# Exploring a minibinder for FN1487

The target is the UPF0735 ACT domain-containing protein FN1487, from Fusobacteriaceae.

Target sequence: MAFKKKDTENKEFYIVDKRILPKSIQNVIKVNDLILKTKMSKYSAIKKVGISRSTYYKYKDFIKPFYEGGEDRIYSLHLSLKDRVGILSDVLDVIAREKISILTVVQNMAVDGVAKSTILIKLSESMQKKVDKIISKIGKVEGIADIRITGSN

Starting minibinder: GPPRRRLYVVWEDDVDEEAVARRASRRLGKPVRASRRKYFTMFEVELDESEEERIVEINSIIREEINAAVEAQ

Backbone model:
């Protein structure tokens, strides 16, 4: 067996039988399975399995189902929003309902009644395949003048 | 001239948001405001034009404090 050294921060994945993993890691898998199969919120799933939130968030991105392969990617949503209270919040709510992780939002001051916003999101491989549908759902929020998406890679 | 921006760092679950905001504010030397929403917690920082280069730094500091608060549970 060869040792691996991290020089470039690249992730390396191995396939293992989950039964040999520590119990804490097996429980992280249970949380992920509940979220995937039941549409339960992350908070509710963590409480149901009975692990700490710190344990879950420490490990959740290092464990994926074998058949879901691929890596999460960061995408930038570029929005032009009318300068009206609640539009950005409505957009973020749509994204969160789709179980998409929102990372960072930068919103510029409105110019000529339009505020440009950039939203960084993380999409799983399966969500990347549905990106057009996700954009369509976001675009239905009233007050969006323009929406574009770019990949961060 | 300072176009004003708002930076929001978003956390997808519960956290002691007051502790995060307090600690991040101290480290950054500027106010960090937390707001709890139905699906997430947001940490807001106002940026002037001279702070555009600090977006990565500010995001990192807030995320470090989030992680620390989550690990304390």
């Amino acid at each position: 067996m060869a040792f691996k050294k991290k020089d470039t921060e690249n992730k390396e994945f191995y396939i293992v039988d989950k039964r040999i993993l520590p119990k804490s890691i097996q429980n992280v898998i249970k949380v992920n399975d509940l979220i995937l199969k039941t549409k339960m919120s992350k908070y509710s799933a963590i409480k149901k399995v009975g692990i700490s939130r710190s344990t879950y968030y420490k490990y959740k991105d290092f464990i994926k189902p074998f058949y879901e392969g691929g890596e999460d990617r960061i995408y930038s949503l570029h929005l032009s929003l009318k300068d009206r209270v609640g539009i950005l919040s409505d957009v973020l709510d749509v994204i969160a309902r789709e179980k998409i992780s929102i990372l960072t939002v930068v919103q510029n001051m409105a110019v000529d009644g339009v505020a440009k916003s950039t939203i960084l999101i993380k999409l799983s491989e399966s969500m990347q395949k549905k990106v057009d549908k996700i954009i369509s759902k976001i675009g239905k929020v009233e007050g969006i003048a323009d929406i574009r998406i770019t990949g961060s890679n | 001239g300072p176009p004003r921006r708002r930076l929001y760092v978003v956390w997808e679950d519960d956290v002691d948001e007051e502790a995060v905001a307090r600690r991040a504010s101290r480290r950054l030397g500027k106010p960090v405001r937390a707001s709890r929403r139905k699906y997430f917690t947001m940490f807001e920082v106002e940026l002037d034009e001279s702070e555009e280069e600090r977006i990565v730094e500010i995001n990192s500091i807030i995320r470090e404090e989030i992680n620390a608060a989550v690990e304390a549970q």

None of these binders has been made or tested, so every structure and binding effect is a prediction.

## 1. What does L7->Y/Y8->V/E71->Q do to the starting design?

The modelled interface deteriorates sharply. In the binder's first strand, Y8 originally rests against target V105 and shares a backbone hydrogen bond with it, while L7 and the second helix's E71 only graze the target. The mutant cannot be placed reliably, leaving the cause open. The starting design remains the template, the best design so far, on which each mutant is built.

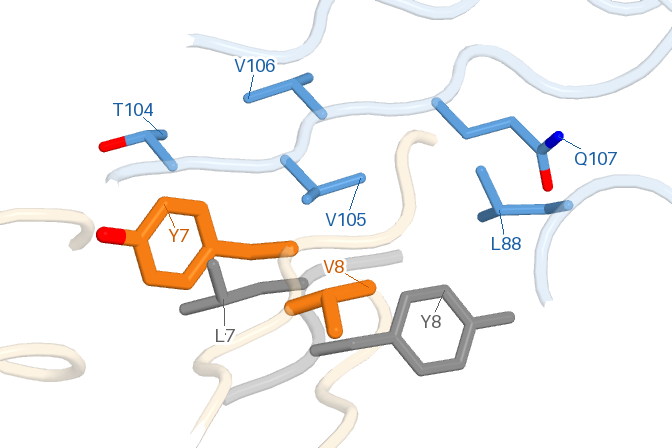
Y8->V and L7->Y near target L88, V105 and V106, with old side chains in gray, new ones in orange and target residues in blue. Throughout, dashed lines are the polar contacts of just the one model drawn; the text counts only contacts that most of the models share.

## 2. How does R4->A/R5->P/Q73->F fare at the chain's ends?

It is predicted to impair binding severely, and no dependable pose emerges. In the template, binder R4, R5 and Q73 hydrogen-bond to target M109, N108 and R53, respectively. Proline may distort the start of the first strand, though its effect is not isolated.

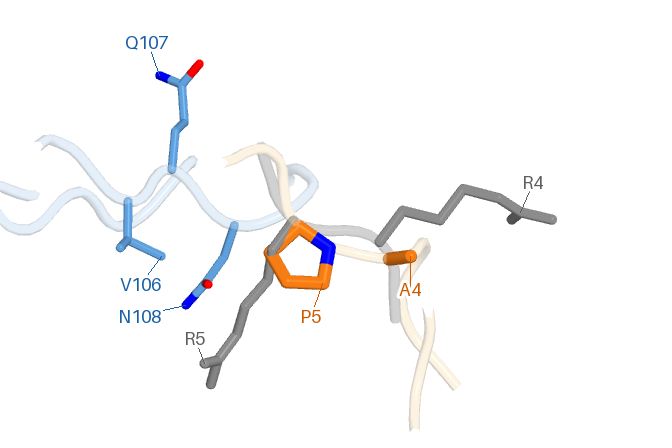
R5->P and R4->A, overlaid on the template's pose, beside target V106, Q107 and N108.

## 3. What happens with V10->D/W11->D/D13->S?

Predicted binding is greatly impaired. Binder V10 normally lies against target I102, while W11 and the adjoining loop's D13 lean on target Y57. Trading two hydrophobic side chains for charges plausibly spoils that packing, but the mutant's position is too uncertain to tell.

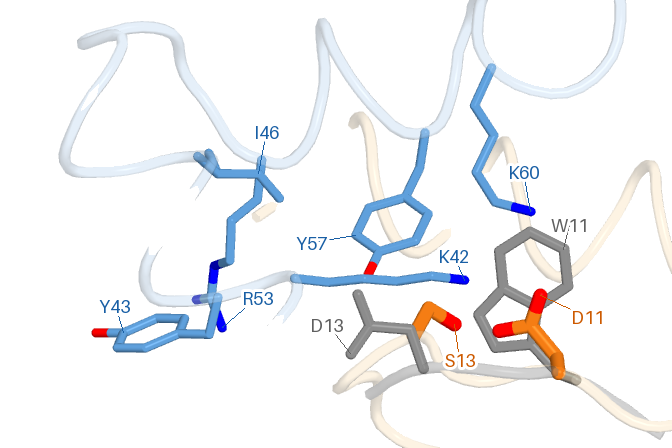
D13->S and W11->D with target residues including R53, Y57 and K60.

## 4. Where does R4->L/R6->V/Y8->Q lead?

The modelled interface deteriorates badly, leaving no trustworthy pose. The original binder residues pair through their backbones with target M109, Q107 and V105. Such bonds need no particular side chain, so the cost may lie in altered packing or strand shape.

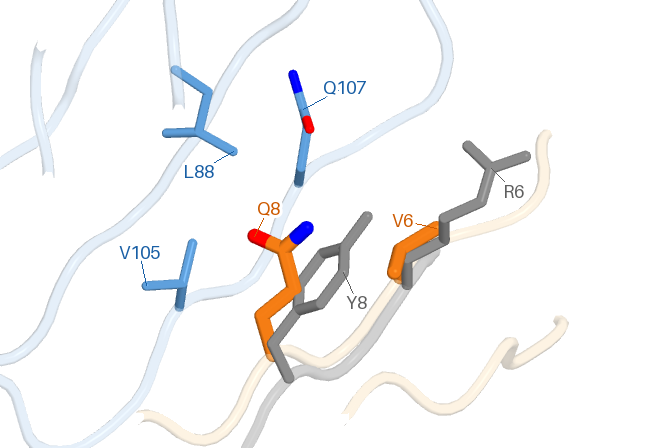
Y8->Q and R6->V beside target L88, V105 and Q107.

## 5. What does R5->M do alone?

This replacement is predicted to improve binding, and the mutant becomes the template. Arginine in this first-strand position touches target V106 and N108 and hydrogen-bonds to the latter. Methionine keeps only the V106 contact. A flexible, uncharged chain may suit that hydrophobic neighbor well enough to outweigh the lost bond.

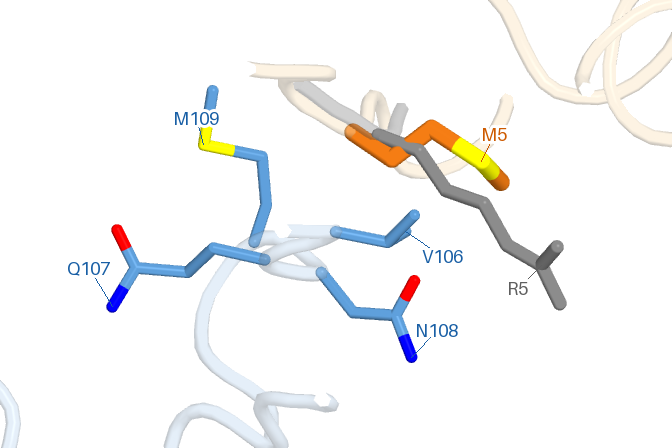
R5->M alongside target V106 through M109.

## 6. How does the template take M5->V/E12->T/R63->K?

Its modelled interface deteriorates markedly. Valine still reaches target V106, but the loop's T12 gives up a salt bridge to target K42 and a hydrogen bond to S101. In the second helix, K63 loses arginine's bond to the target's L103 backbone. Binder V10 also loses its bond to L103, and D13 leaves target Y57, suggesting that the disruption spreads.

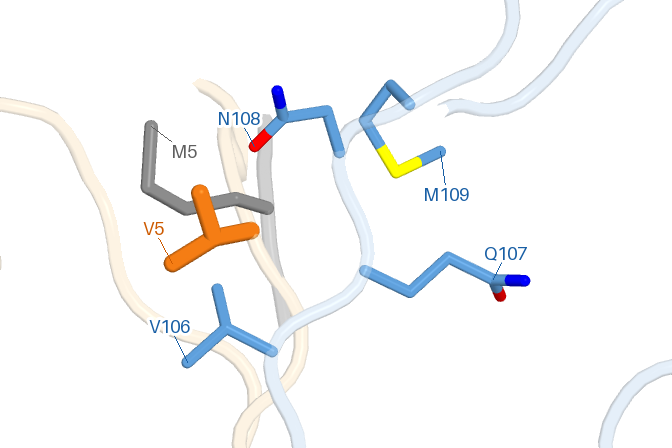
M5->V near target V106, Q107 and N108.

## 7. Does V10->I make a difference?

Predicted binding is essentially unchanged, so the template stays. Both branched side chains sit against target I102 and L103, and the backbone bond to L103 persists. The site seems to accommodate an extra carbon. Binder M42 also gains contact with target L92, without evident benefit.

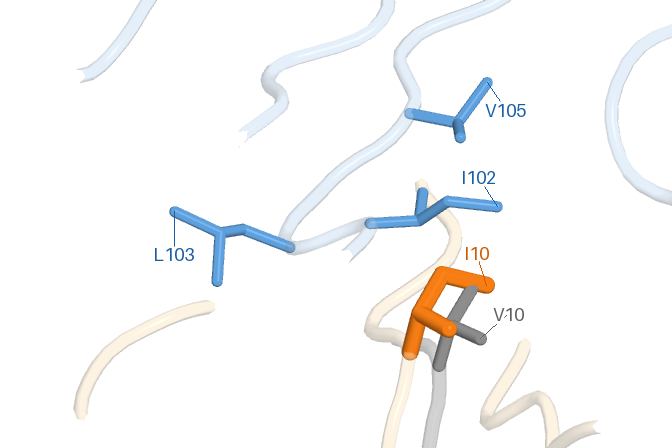
V10->I with target I102, L103 and V105.

## 8. What about the combination V10->I/E12->Q/N59->E?

The modelled interface improves, and all three replacements enter the template. I10 keeps valine's contacts. Q12 exchanges the salt bridge with target K42 for hydrogen bonds to the backbone of target I100 and I102, while E59, in the second helix, rests against target T104 instead of hydrogen-bonding to it. The pose shifts, parting binder D13 and D14 from target Y57 and Y43.

Since V10->I alone is neutral, the gain probably involves the other replacements. Glutamine can both donate and accept hydrogen bonds, which may suit exposed backbone.

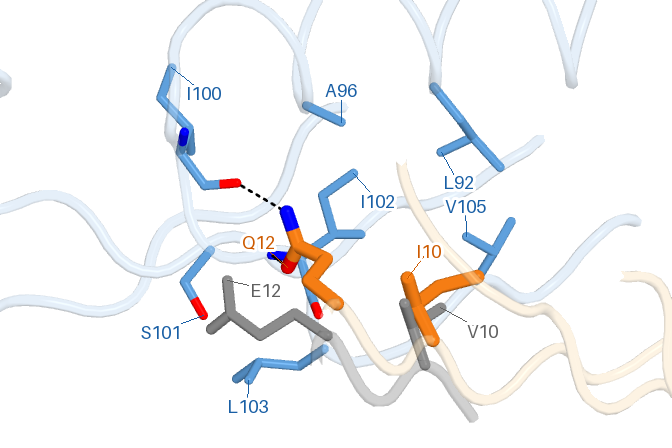
E12->Q and V10->I among target residues including I100, S101, I102 and L103.

## 9. What follows from R4->Y/M5->L/R37->H?

The trio is predicted to impair binding heavily, with no credible placement of the binder. In the template, R4 bonds to the backbone of target M109, M5 meets target V106, and the second strand's R37 forms a salt bridge with target D93. Histidine, shorter and mostly neutral, would probably replace that bridge poorly, but need not be the cause.

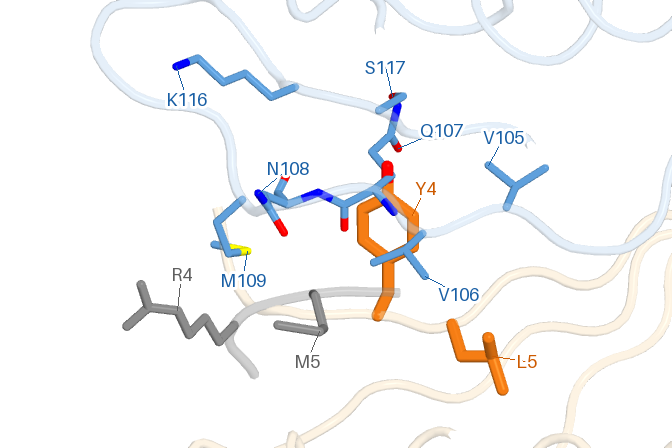
R4->Y and M5->L, superimposed on the template's pose, near target V106, N108 and M109.

## 10. How does the first strand respond to M5->S/R6->P/Y8->G?

The modelled interface deteriorates steeply, although backbone bonds to target Q107 and V105 survive. Serine loses methionine's packing against target V106, and glycine loses tyrosine's against L88 and V105. Backbone pairing alone appears insufficient, and proline and glycine may also destabilize the strand.

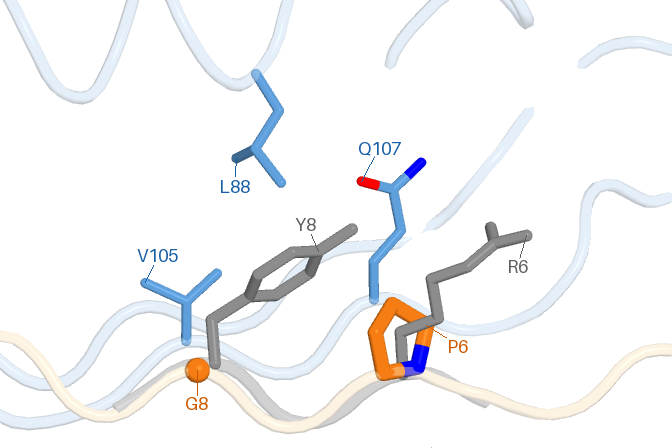
Y8->G and R6->P next to target L88, V105 and Q107.

## 11. Which way does R4->Y/L7->V/R63->D move the design?

It is predicted to impair binding. Y4 retains the backbone bond to target M109, and V7 remains as peripheral as leucine. The clearest change is at binder position 63, where aspartate loses the bond to the target's L103 backbone. Its short, acidic side chain cannot stand in as a donor, a plausible though unisolated explanation.

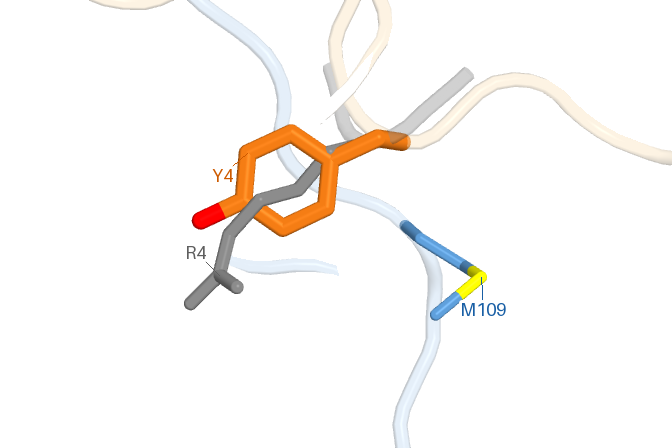
R4->Y beside target M109.

## 12. What does M5->L do by itself?

Predicted binding is drastically impaired. Methionine lies against target V106, whereas the leucine mutant has no reliable pose. Hydrophobicity alone is evidently not enough, and leucine's branching may fit poorly. This replacement could also account for the result of mutant 9.

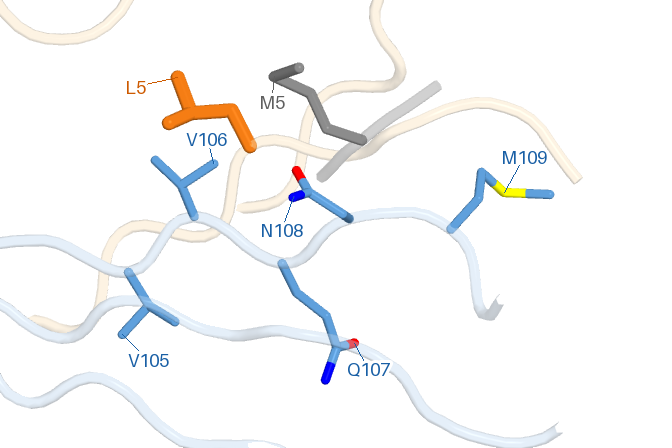
M5->L, placed on the template's pose, alongside target V105 through M109.

## 13. What comes of L7->Q/Y8->V/I10->L?

The modelled interface deteriorates so far that the binder's position is uncertain. Binder L7 makes little contact in the template, but Y8 meets target L88 and V105, and I10 meets I102 and L103. Reshaping both side chains may loosen the strand's fit along this hydrophobic surface.

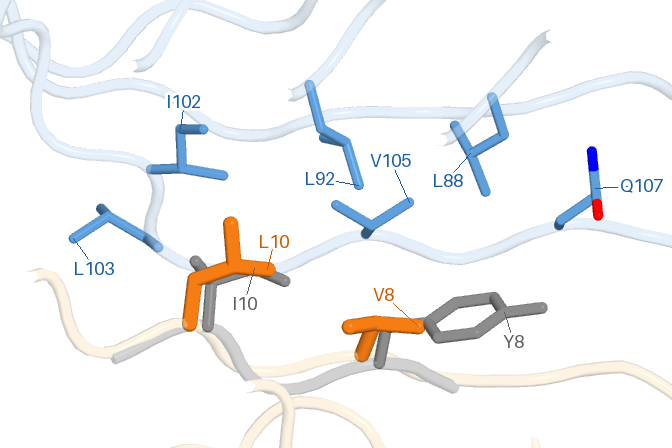
Y8->V and I10->L with target L88, I102, L103 and V105.

## 14. What does the charge reversal E59->K bring?

This single replacement is predicted to impair binding strongly. Lysine hydrogen-bonds to target T104, where glutamate simply rests against it. Meanwhile, binder I10 gains contact with target V105 but loses both its packing and its backbone bond with L103. The longer, positive side chain may shift the binder enough to disturb strand pairing.

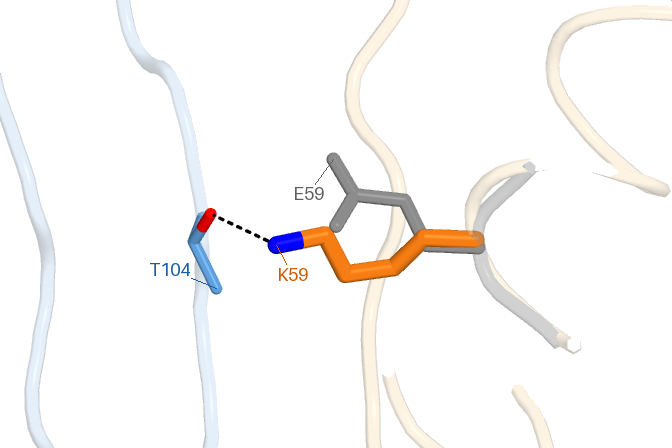
E59->K beside target T104, with the template laid onto the new pose.

## 15. How does S35->L/F40->M/E71->A compare?

The modelled interface improves, making this mutant the template. In the binder's third strand, M40 keeps phenylalanine's contact with target L92 but drops D93. Binder Y39 now meets that aspartate, M42 reaches target L92 and I10 reaches target V105, while M5 and Y8 lose target V106 and L88, respectively.

Flexible methionine may let its neighbors settle differently. Binder positions 35 and 71 have no persistent target contact before or after, but could contribute through the fold.

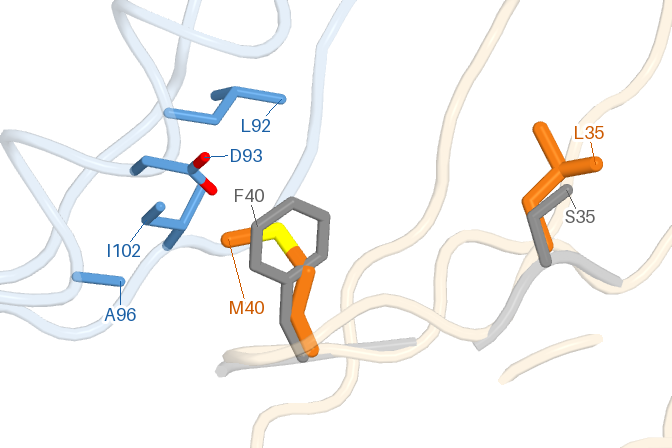
F40->M and S35->L with target L92, D93 and A96, the earlier binder overlaid on the new pose.

## 16. What is the effect of Y8->T/Q12->L/R37->Q?

Together they are predicted to impair binding substantially. T8 keeps the backbone bond to target V105 but loses the ring's packing. L12 touches target S101 without glutamine's bonds to I100 and I102, and Q37 gives up target S89 and the D93 salt bridge. Any of these losses could matter.

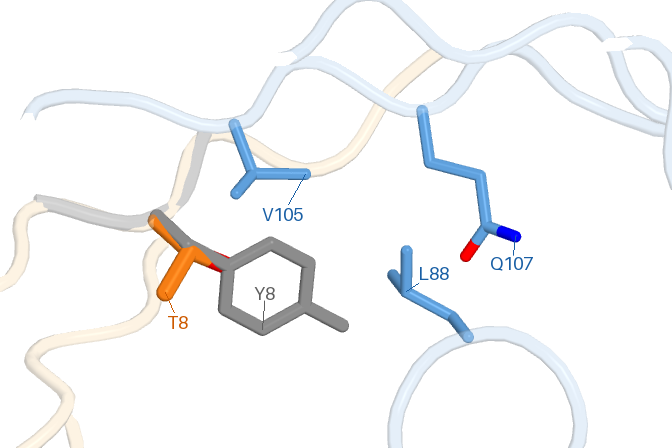
Y8->T near target L88, V105 and Q107.

## 17. How does Y8->E/L35->R/M40->F turn out?

The modelled interface deteriorates greatly. E8 holds the backbone bond to target V105 without tyrosine's packing, R35 makes no lasting contact, and the restored F40 touches target L92, D93 and A96. Binder I55 also loses target V106. Exchanging a ring for a charge beside hydrophobic residues is a likely cost, though not separable from the others.

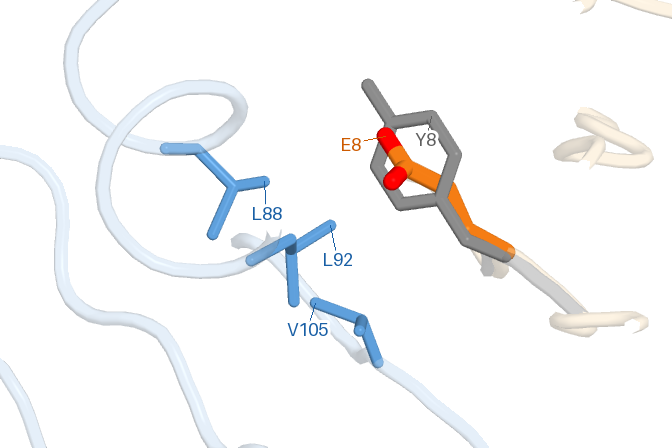
Y8->E near target L88, L92 and V105, with the template superimposed on the new pose.

## 18. What does E52->R do in the second helix?

Predicted binding stays about level, and the template is kept. Glutamate lies against the target's M40 and forms a salt bridge with its K48. Arginine instead touches target T38 and hydrogen-bonds to its backbone and to target N108. The two sets of interactions seem to balance.

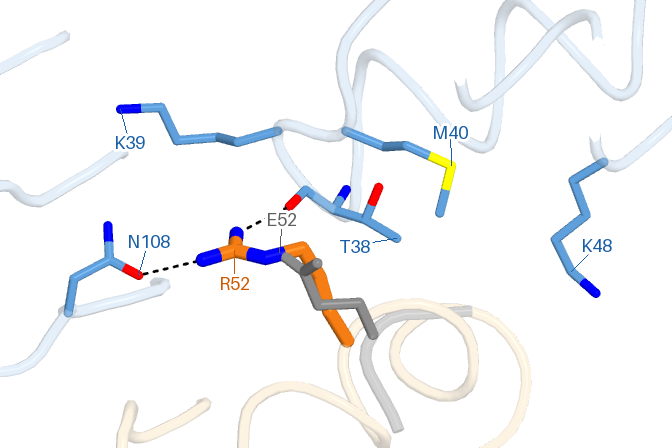
E52->R among target T38, M40, K48 and N108.

## What does this target want from a binder?

The best design is mutant 15, carrying R5->M/V10->I/E12->Q/S35->L/F40->M/N59->E/E71->A. Its interface is confidently modelled, and its predicted binding is greatly improved over the start.

Final sequence: GPPRMRLYVIWQDDVDEEAVARRASRRLGKPVRALRRKYMTMFEVELDESEEERIVEIESIIREEINAAVAAQ

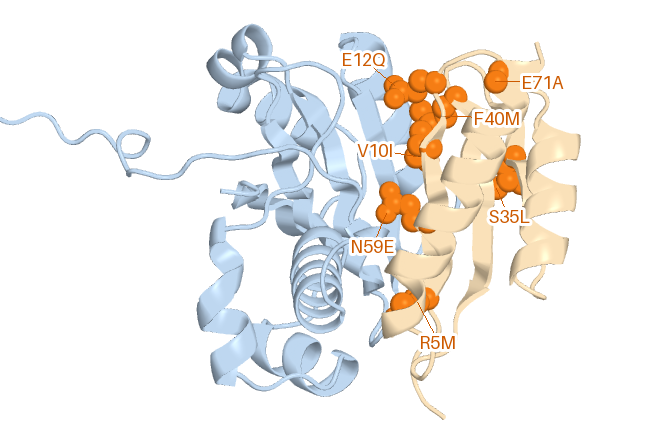
The final complex, with the target in pale blue, the binder in pale orange and side chains that differ from the start as orange spheres.

The predictions favor strand pairing, with binder positions 4, 6, 8 and 10 bonding to the backbone of target M109, Q107, V105 and L103. Hydrophobic packing accompanies it, from tyrosine at 8 and isoleucine or valine at 10. Every mutant lacking Y8 fares much worse, although each has other replacements too. Binder Q12 and R63 supply hydrogen-bonding side chains for the target backbone at I100, I102 and L103.

Against the target's helices, the favored design sets methionines 40 and 42 on L92, Y39 on D93, A96 and R97, and V56 on K30, D33 and L34. Binder I55 adds hydrophobic contact with target V106. Charges are complementary, with binder R37, E52 and E59 pairing with target D93, K48 and K37, although position 52 also tolerates arginine.

Single replacements favor methionine at binder position 5, even though its packing is absent from the final model, and argue against leucine there or lysine at 59. More tentatively, the combined mutants suggest avoiding proline or glycine in the first strand, acidic residues at 8 and 10, and shorter substitutes for R37 and R63.